The target is a DUF1330 domain-containing protein from Gammaproteobacteria. Its binding site is a mostly helical surface with adjoining loops, and the binder was a 123-residue nanobody. Every structure and binding outcome described here was predicted by computer, and none was measured.

Target sequence: MAVIMVSTLKVKDWDLLAEYRKGAGPIVRGHGGELLGRSNAPECLHGTPADSVVLFRFPSREAVDVWLNDPEYAKLKPLRDRAADITLLVIDAPAP

Starting nanobody: QVQLVESGGALVQPGGSLRLSCAASGFISSIALIRWYRQAPGKEREWVAGINTGDGFTFYEDSVKGRFTISRDDARNTVYLQMNSLKPEDTAVYYCAAIARLRGSPNAGENYWGQGTQVTVSS

Modelled complex:
Amino acid sequence: MAVIMVSTLKVKDWDLLAEYRKGAGPIVRGHGGELLGRSNAPECLHGTPADSVVLFRFPSREAVDVWLNDPEYAKLKPLRDRAADITLLVIDAPAP
Amino acid sequence: QVQLVESGGALVQPGGSLRLSCAASGFISSIALIRWYRQAPGKEREWVAGINTGDGFTFYEDSVKGRFTISRDDARNTVYLQMNSLKPEDTAVYYCAAIARLRGSPNAGENYWGQGTQVTVSS
Repeated sequence: MAVIMVSTLKVKDWDLLAEYRKGAGPIVRGHGGELLGRSNAPECLHGTPADSVVLFRFPSREAVDVWLNDPEYAKLKPLRDRAADITLLVIDAPAP
Repeated sequence: QVQLVESGGALVQPGGSLRLSCAASGFISSIALIRWYRQAPGKEREWVAGINTGDGFTFYEDSVKGRFTISRDDARNTVYLQMNSLKPEDTAVYYCAAIARLRGSPNAGENYWGQGTQVTVSS
């Protein structure tokens, strides 16, 4: 069952975030992740704003776990954390 | 422990085709994901294609979409990479790699690599 991973970011350093994304993109795709959308200026209609929001589709809930624990991705986590405060959420994907 | 052995690399002309094989042995039920990587001379190793072992979902790097197809033969514990319309820029050592499941696996999160097989596309 496919899932959607939602990432909301409070950005600390946009240059570091760009560097992180350059490294992370190929790794996410190498786990079957597909970018559905990204905004570096999401419109906040109510509640607490985020500086950036990213949505990826993954082929399964297991694929998200395997990606998060990939040693190659682990190398990027210090850069990620210096770049932003990140919340990662997973929801079921709607049927196609 | 999982062992991966690649085969099928060769010299081919531009526009030609090759099929690479990645034979797996050992605790293969523990593998969640099998991927192909390649490394061209003087370049970093890059991901090419992958298959989730559970549902058979396949995915590809943009530069190979439509030309390369990953498939599997569960009876032989072998994953294939069919490479069509080969170009000189596809020249590289191709590696098979596997990642173990995190749950229900004695090899949680382990990465396994084959030895590599050389593909050369040249006139």

Residues are numbered sequentially along each chain, without an antibody numbering scheme. The site spans two stretches of the target, P26 to G32 and P59 to E72, the second rich in acidic side chains. Each mutant was made from the best design so far, called the parent, and compared with it.

The mutant carrying D55I and N111I was predicted to associate with the target less readily than the parent. Binder D55 in CDR2 had only grazed target P59, as N111 in CDR3 had grazed target P71. The mutant could not be placed with confidence, so its contacts offer no explanation, though isoleucine may be a poor match for one or both of these peripheral positions.

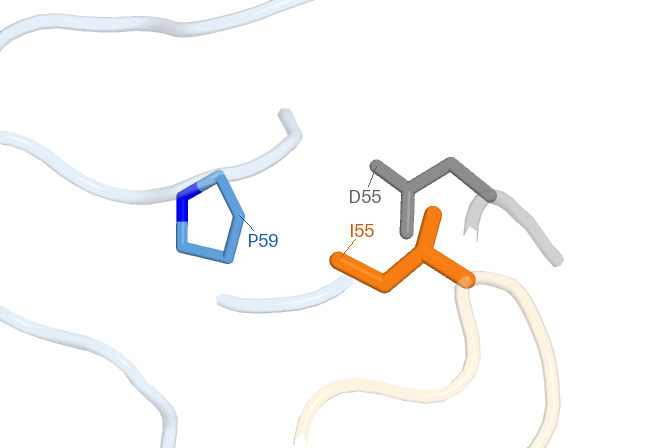
Binder D55I beside target P59, with the old side chain in gray, the new one in orange and the target residue in blue. These views use one predicted model apiece and draw its polar contacts as dashes; the discussion ignores those that don't recur across predictions.

Versus the parent, N52L was predicted to bind worse. The CDR2 asparagine had lightly touched target P59 and A63, and the leucine mutant had no reliable binding pose. Both target residues are nonpolar, so adding hydrophobicity was apparently not enough to make use of them.

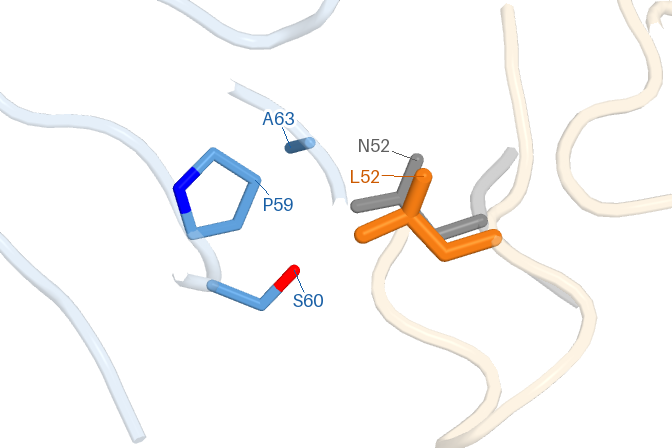
Binder N52L near target P59, S60 and A63.

The model suggested that R35T with I99L greatly hindered recognition of the target. Binder R35 in CDR1 had hydrogen-bonded to the backbone of target G30 and formed a salt bridge with target D70, while I99 in CDR3 rested against target V66. No dependable pose emerged for the mutant. Threonine is too short and lacks the charge to replace arginine, although the leucine may have contributed too.

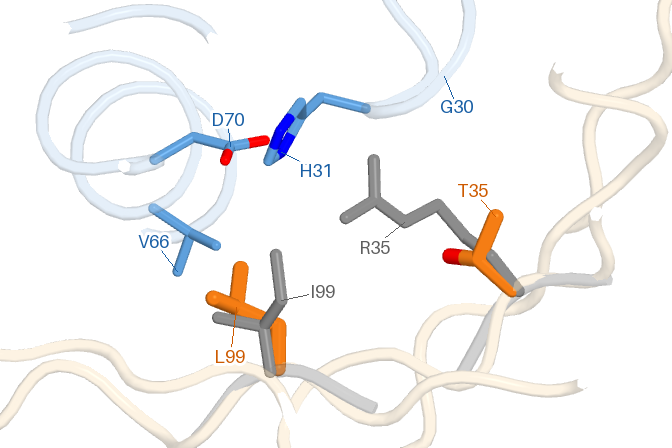
Binder R35T and I99L, overlaid on the parent's pose, with target G30, H31, V66 and D70.

Applied together, A32Y and F59K yielded a much looser predicted binder. Binder F59 in CDR2 had lain across target G30, H31 and G32, and binder A32 in CDR1 had brushed target E62 and V66. Glycines leave the backbone open to a flat ring, which lysine would imitate poorly. The tyrosine might also have been too bulky, and the mutant's uncertain placement left both possibilities open.

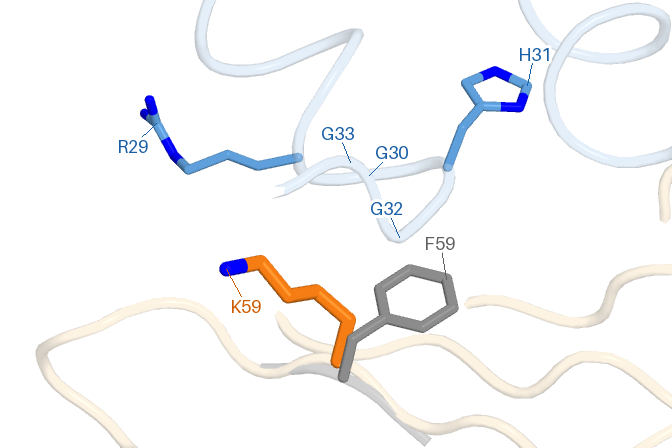
Binder F59K, overlaid on the parent's pose, with target R29 through G33.

The F57I mutant, set against the parent, was a far weaker binder in the model. This CDR2 phenylalanine had packed against target P59, and without it the nanobody found no convincing position. Aromatic faces pair well with proline rings, an interaction that branched isoleucine probably could not reproduce.

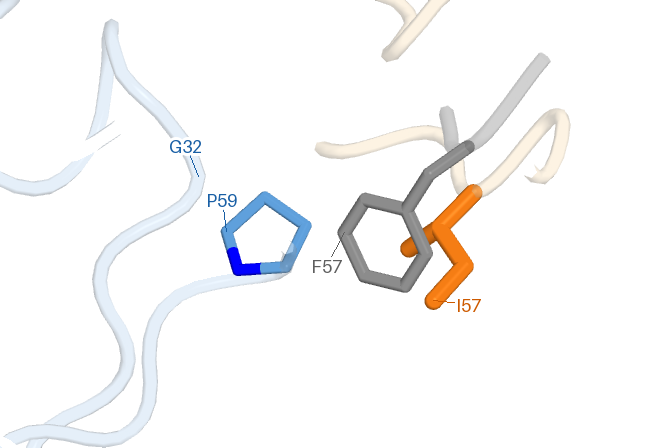
Binder F57I with target G32 and P59.

Predicted binding deteriorated sharply after N111K alone. The asparagine had made only a glancing contact with target P71, and the lysine mutant could not be positioned reliably. A positive charge might seem welcome near target D70 and E72, and the contacts do not explain a loss this large.

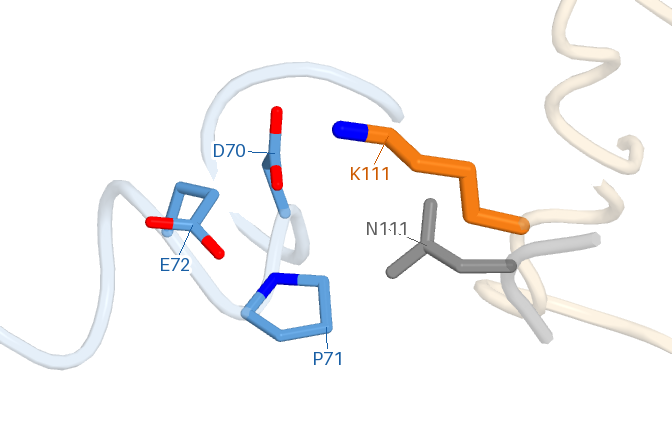
Binder N111K near target D70, P71 and E72.

The N52F mutant was predicted to associate far more readily than the parent. Where asparagine had skimmed target P59 and A63, phenylalanine packed against both and also reached target H31, linking the two stretches of the site. Since leucine had fared poorly here, the size and flat shape of the ring probably mattered as well as its hydrophobicity. This mutant became the parent.

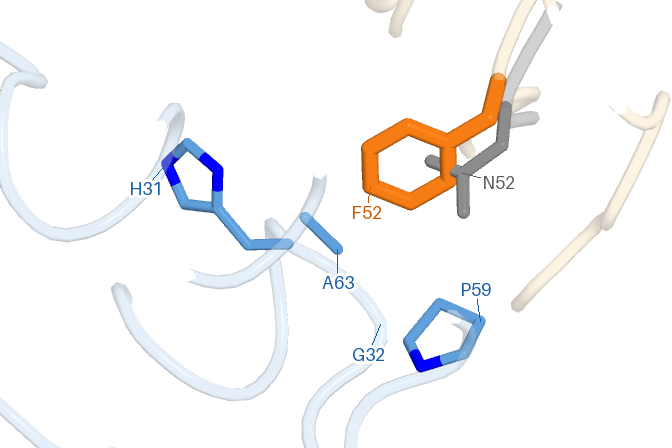
Binder N52F with target H31, G32, P59 and A63.

Compared with this new parent, R35N bound much worse in the prediction. Asparagine kept the hydrogen bond to the backbone of target G30 but gave up the salt bridge to target D70. The binder's framework residue W47 also lost a hydrogen bond to the backbone of target P26. Holding G30 alone therefore seemed insufficient without arginine's charge and reach.

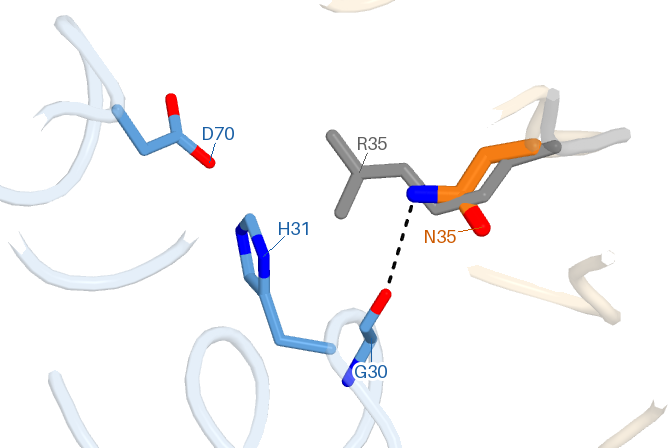
Binder R35N with target G30, H31 and D70.

Modelling suggested that I99M with L102T enhanced recognition of the target. Methionine kept isoleucine's contact with target V66 and added target H31 and D70, perhaps because its unbranched chain reaches farther. Nearby in CDR3, threonine lay against target D65 and N69 just as leucine had. The new contacts belonged to methionine, but neither substitution was tested alone, and both were carried forward.

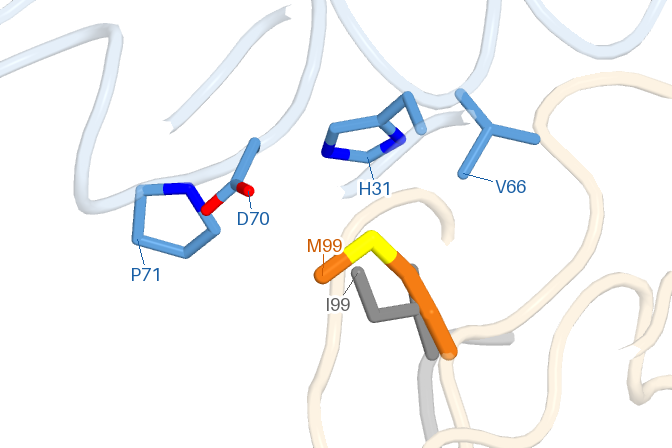
Binder I99M with target H31, V66, D70 and P71.

Introducing R35K and F59T gave a binder predicted to be far looser. Lysine preserved the salt bridge to target D70 but lost the bond to the target G30 backbone, the reverse of asparagine's trade. Threonine merely skirted target R29 through G32, a strip the ring had largely covered, and binder W47 lost its bond to target P26. Either substitution could have been costly.

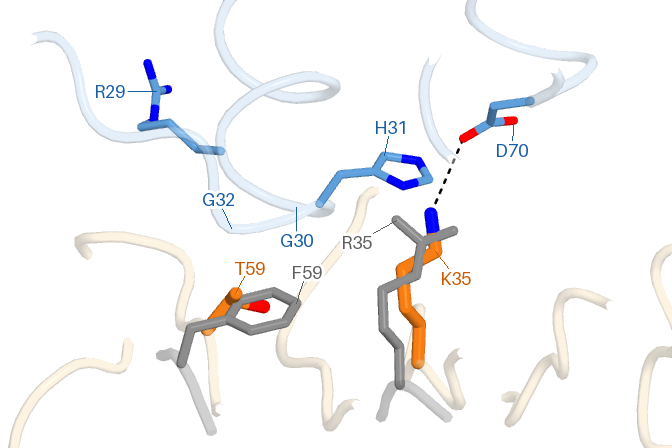
Binder R35K and F59T with target R29 through G32 and D70.

Set against the parent, the mutant with F52E and M99F was a much weaker predicted binder. Binder F52 had packed against target H31, P59 and A63, and binder M99 against target H31, V66 and D70, but no trustworthy pose remained after the change. Glutamate would bring a negative charge to a largely nonpolar patch, and a rigid ring may not fit where methionine did.

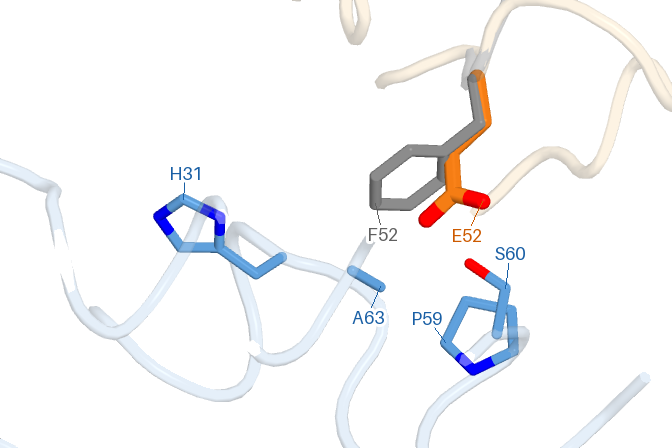
Binder F52E, overlaid on the parent's pose, with target H31, P59, S60 and A63.

Computed binding deteriorated after F59S and G109Y. Serine traded the ring's packing for a hydrogen bond to the backbone of target R29. In CDR3, tyrosine packed against target N69, which glycine had only brushed. Elsewhere, binder R35 switched its hydrogen bond from target G30 to H31, binder F57 gained target G32, and binder N111 bonded to target D70. Binder W47 lost its bond to target P26, and binder F52 its packing against target P59. Those gains apparently did not cover the losses.

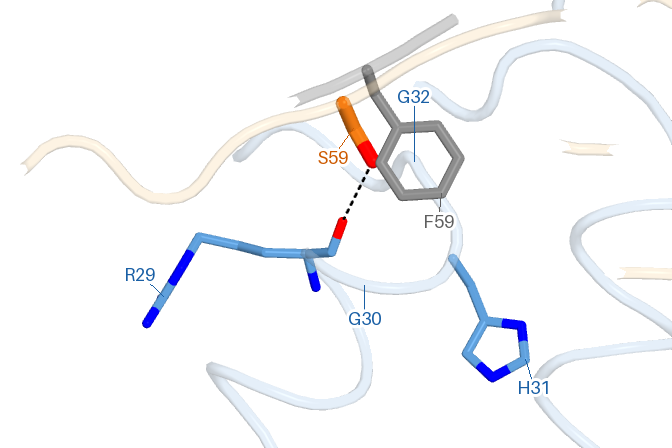
Binder F59S with target R29, G30, H31 and G32.

With F59H and M99G, the nanobody was expected to associate less readily than the parent. Histidine kept a ring over target G30, H31 and G32 and hydrogen-bonded to the backbone of both glycines, whereas binder G99 made no lasting contact. Binder R35 again switched from target G30 to H31, binder W47 lost its bond to target P26, and binder N111 engaged target D70 and P71. The missing methionine is a plausible cause, though histidine cannot be cleared.

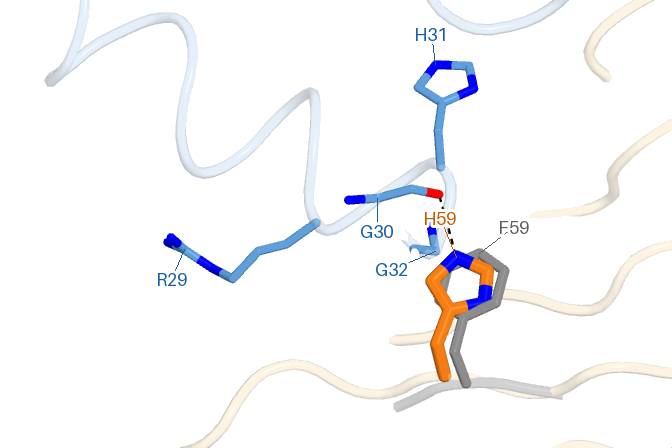
Binder F59H with target R29, G30, H31 and G32.

Versus the parent, R35S with T102D was predicted to bind far worse. Serine scarcely reached target G30 and made no salt bridge, while aspartate retained only a faint contact with target N69, possibly repelled by the neighboring target D65. Binder L33 and N111 gained packing against target V66 and P71, respectively, but binder W47 lost its bond to target P26. Both substitutions made the binder more negative opposite an acidic surface.

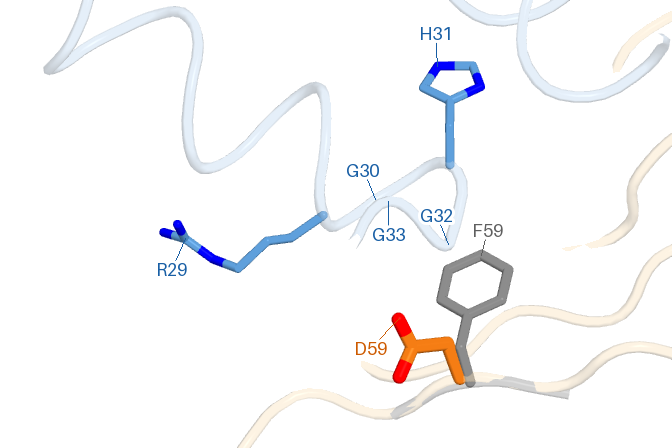
Binder F59D, overlaid on the parent's pose, with target R29 through G33.

The mutant carrying A32N and F59D, which had been tried just before that pair, was also predicted to recognize the target far less well than the parent. Binder A32 had by then been packing against target E62, and binder F59 had covered target G30 through G32. This mutant had no credible pose. Aspartate offers no broad face for that backbone, and asparagine may have crowded the space that alanine occupied.

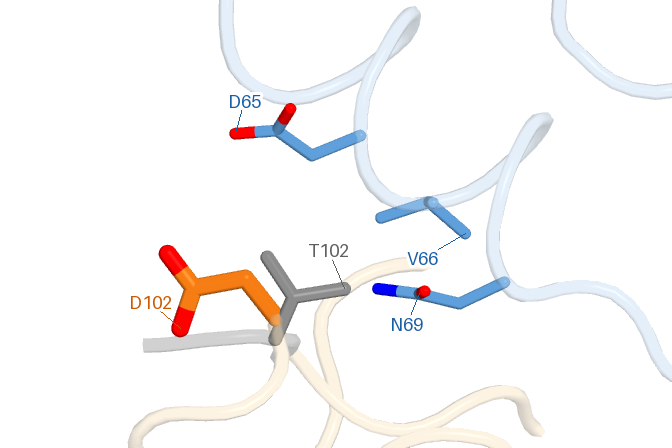
Binder T102D, from the R35S and T102D mutant, with target D65, V66 and N69.

Applied to the parent, L33I and T102L yielded a much looser binder in the model. In CDR1, isoleucine grazed target G30, H31 and V66 as leucine had, and the restored binder L102 still met target D65 and N69. Binder M99 lost its packing against target H31, while binder R35 gained a hydrogen bond to that histidine and binder N111 packed against target P71. These modest shifts do not clearly account for so large a drop.

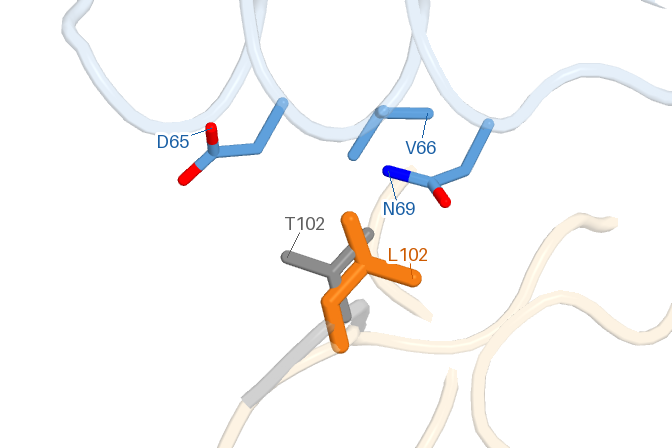
Binder T102L with target D65, V66 and N69.

The mutant with G54R and G109Y was a stronger predicted binder than the parent. Binder G54 in CDR2 had made no stable contact, whereas arginine lay against target E62 and formed a salt bridge with it. Tyrosine replaced glycine's light touch on target N69 and P71 with packing against target V66 and N69. Binder L33 also packed against target V66 and binder N111 bonded to target D70, while binder T102 lost its packing against target D65 and N69. G109Y had earlier appeared in a poorer mutant alongside F59S, so its own contribution remains uncertain. Both substitutions were kept.

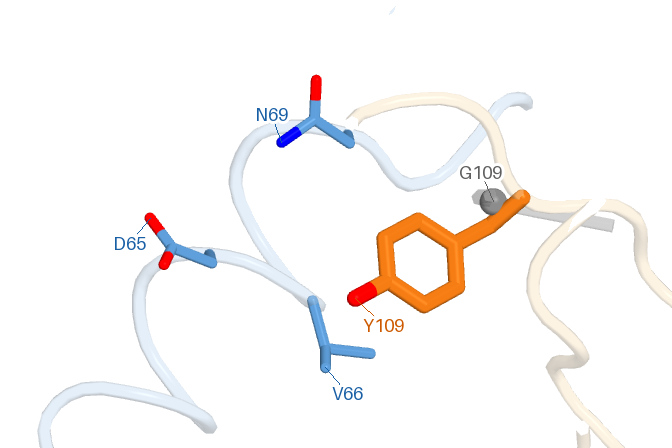
Binder G109Y with target D65, V66 and N69.

That mutant was the best of the series. It carried N52F, G54R, I99M, L102T and G109Y, had a confidently modelled interface, and was predicted to bind far better than the starting nanobody.

Final nanobody: QVQLVESGGALVQPGGSLRLSCAASGFISSIALIRWYRQAPGKEREWVAGIFTRDGFTFYEDSVKGRFTISRDDARNTVYLQMNSLKPEDTAVYYCAAMARTRGSPNAYENYWGQGTQVTVSS

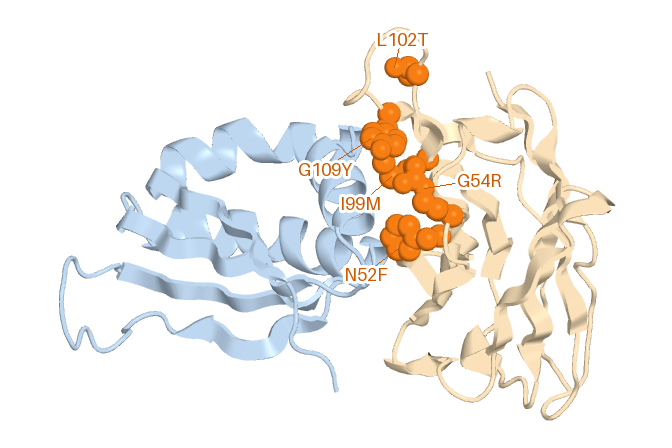
The final complex, with the target in pale blue, the binder in pale orange and the side chains that differ from the start as orange spheres.

For this target, the predictions favor aromatic rings in the binder's CDR2: F52 against target H31, P59 and A63, F57 against target P59, and F59 over target G30 through G32. Beside them, binder W47 covers target R29 and G30 and bonds to the backbone of target P26. They also favor arginine at binder position 35, the only residue tried there that was seen to hold both the target G30 backbone and target D70.

On the less direct evidence of paired substitutions, they favor a flexible, nonpolar methionine at binder position 99, an arginine at 54 facing target E62, and a tyrosine at 109 against target V66 and N69. Binder L33 and N111 are best left in place. The changes to avoid, by these predictions, are replacing the CDR2 rings with aliphatic, small polar or charged side chains, shortening binder R35, putting lysine at binder position 111, and probably adding negative charge opposite this already acidic site.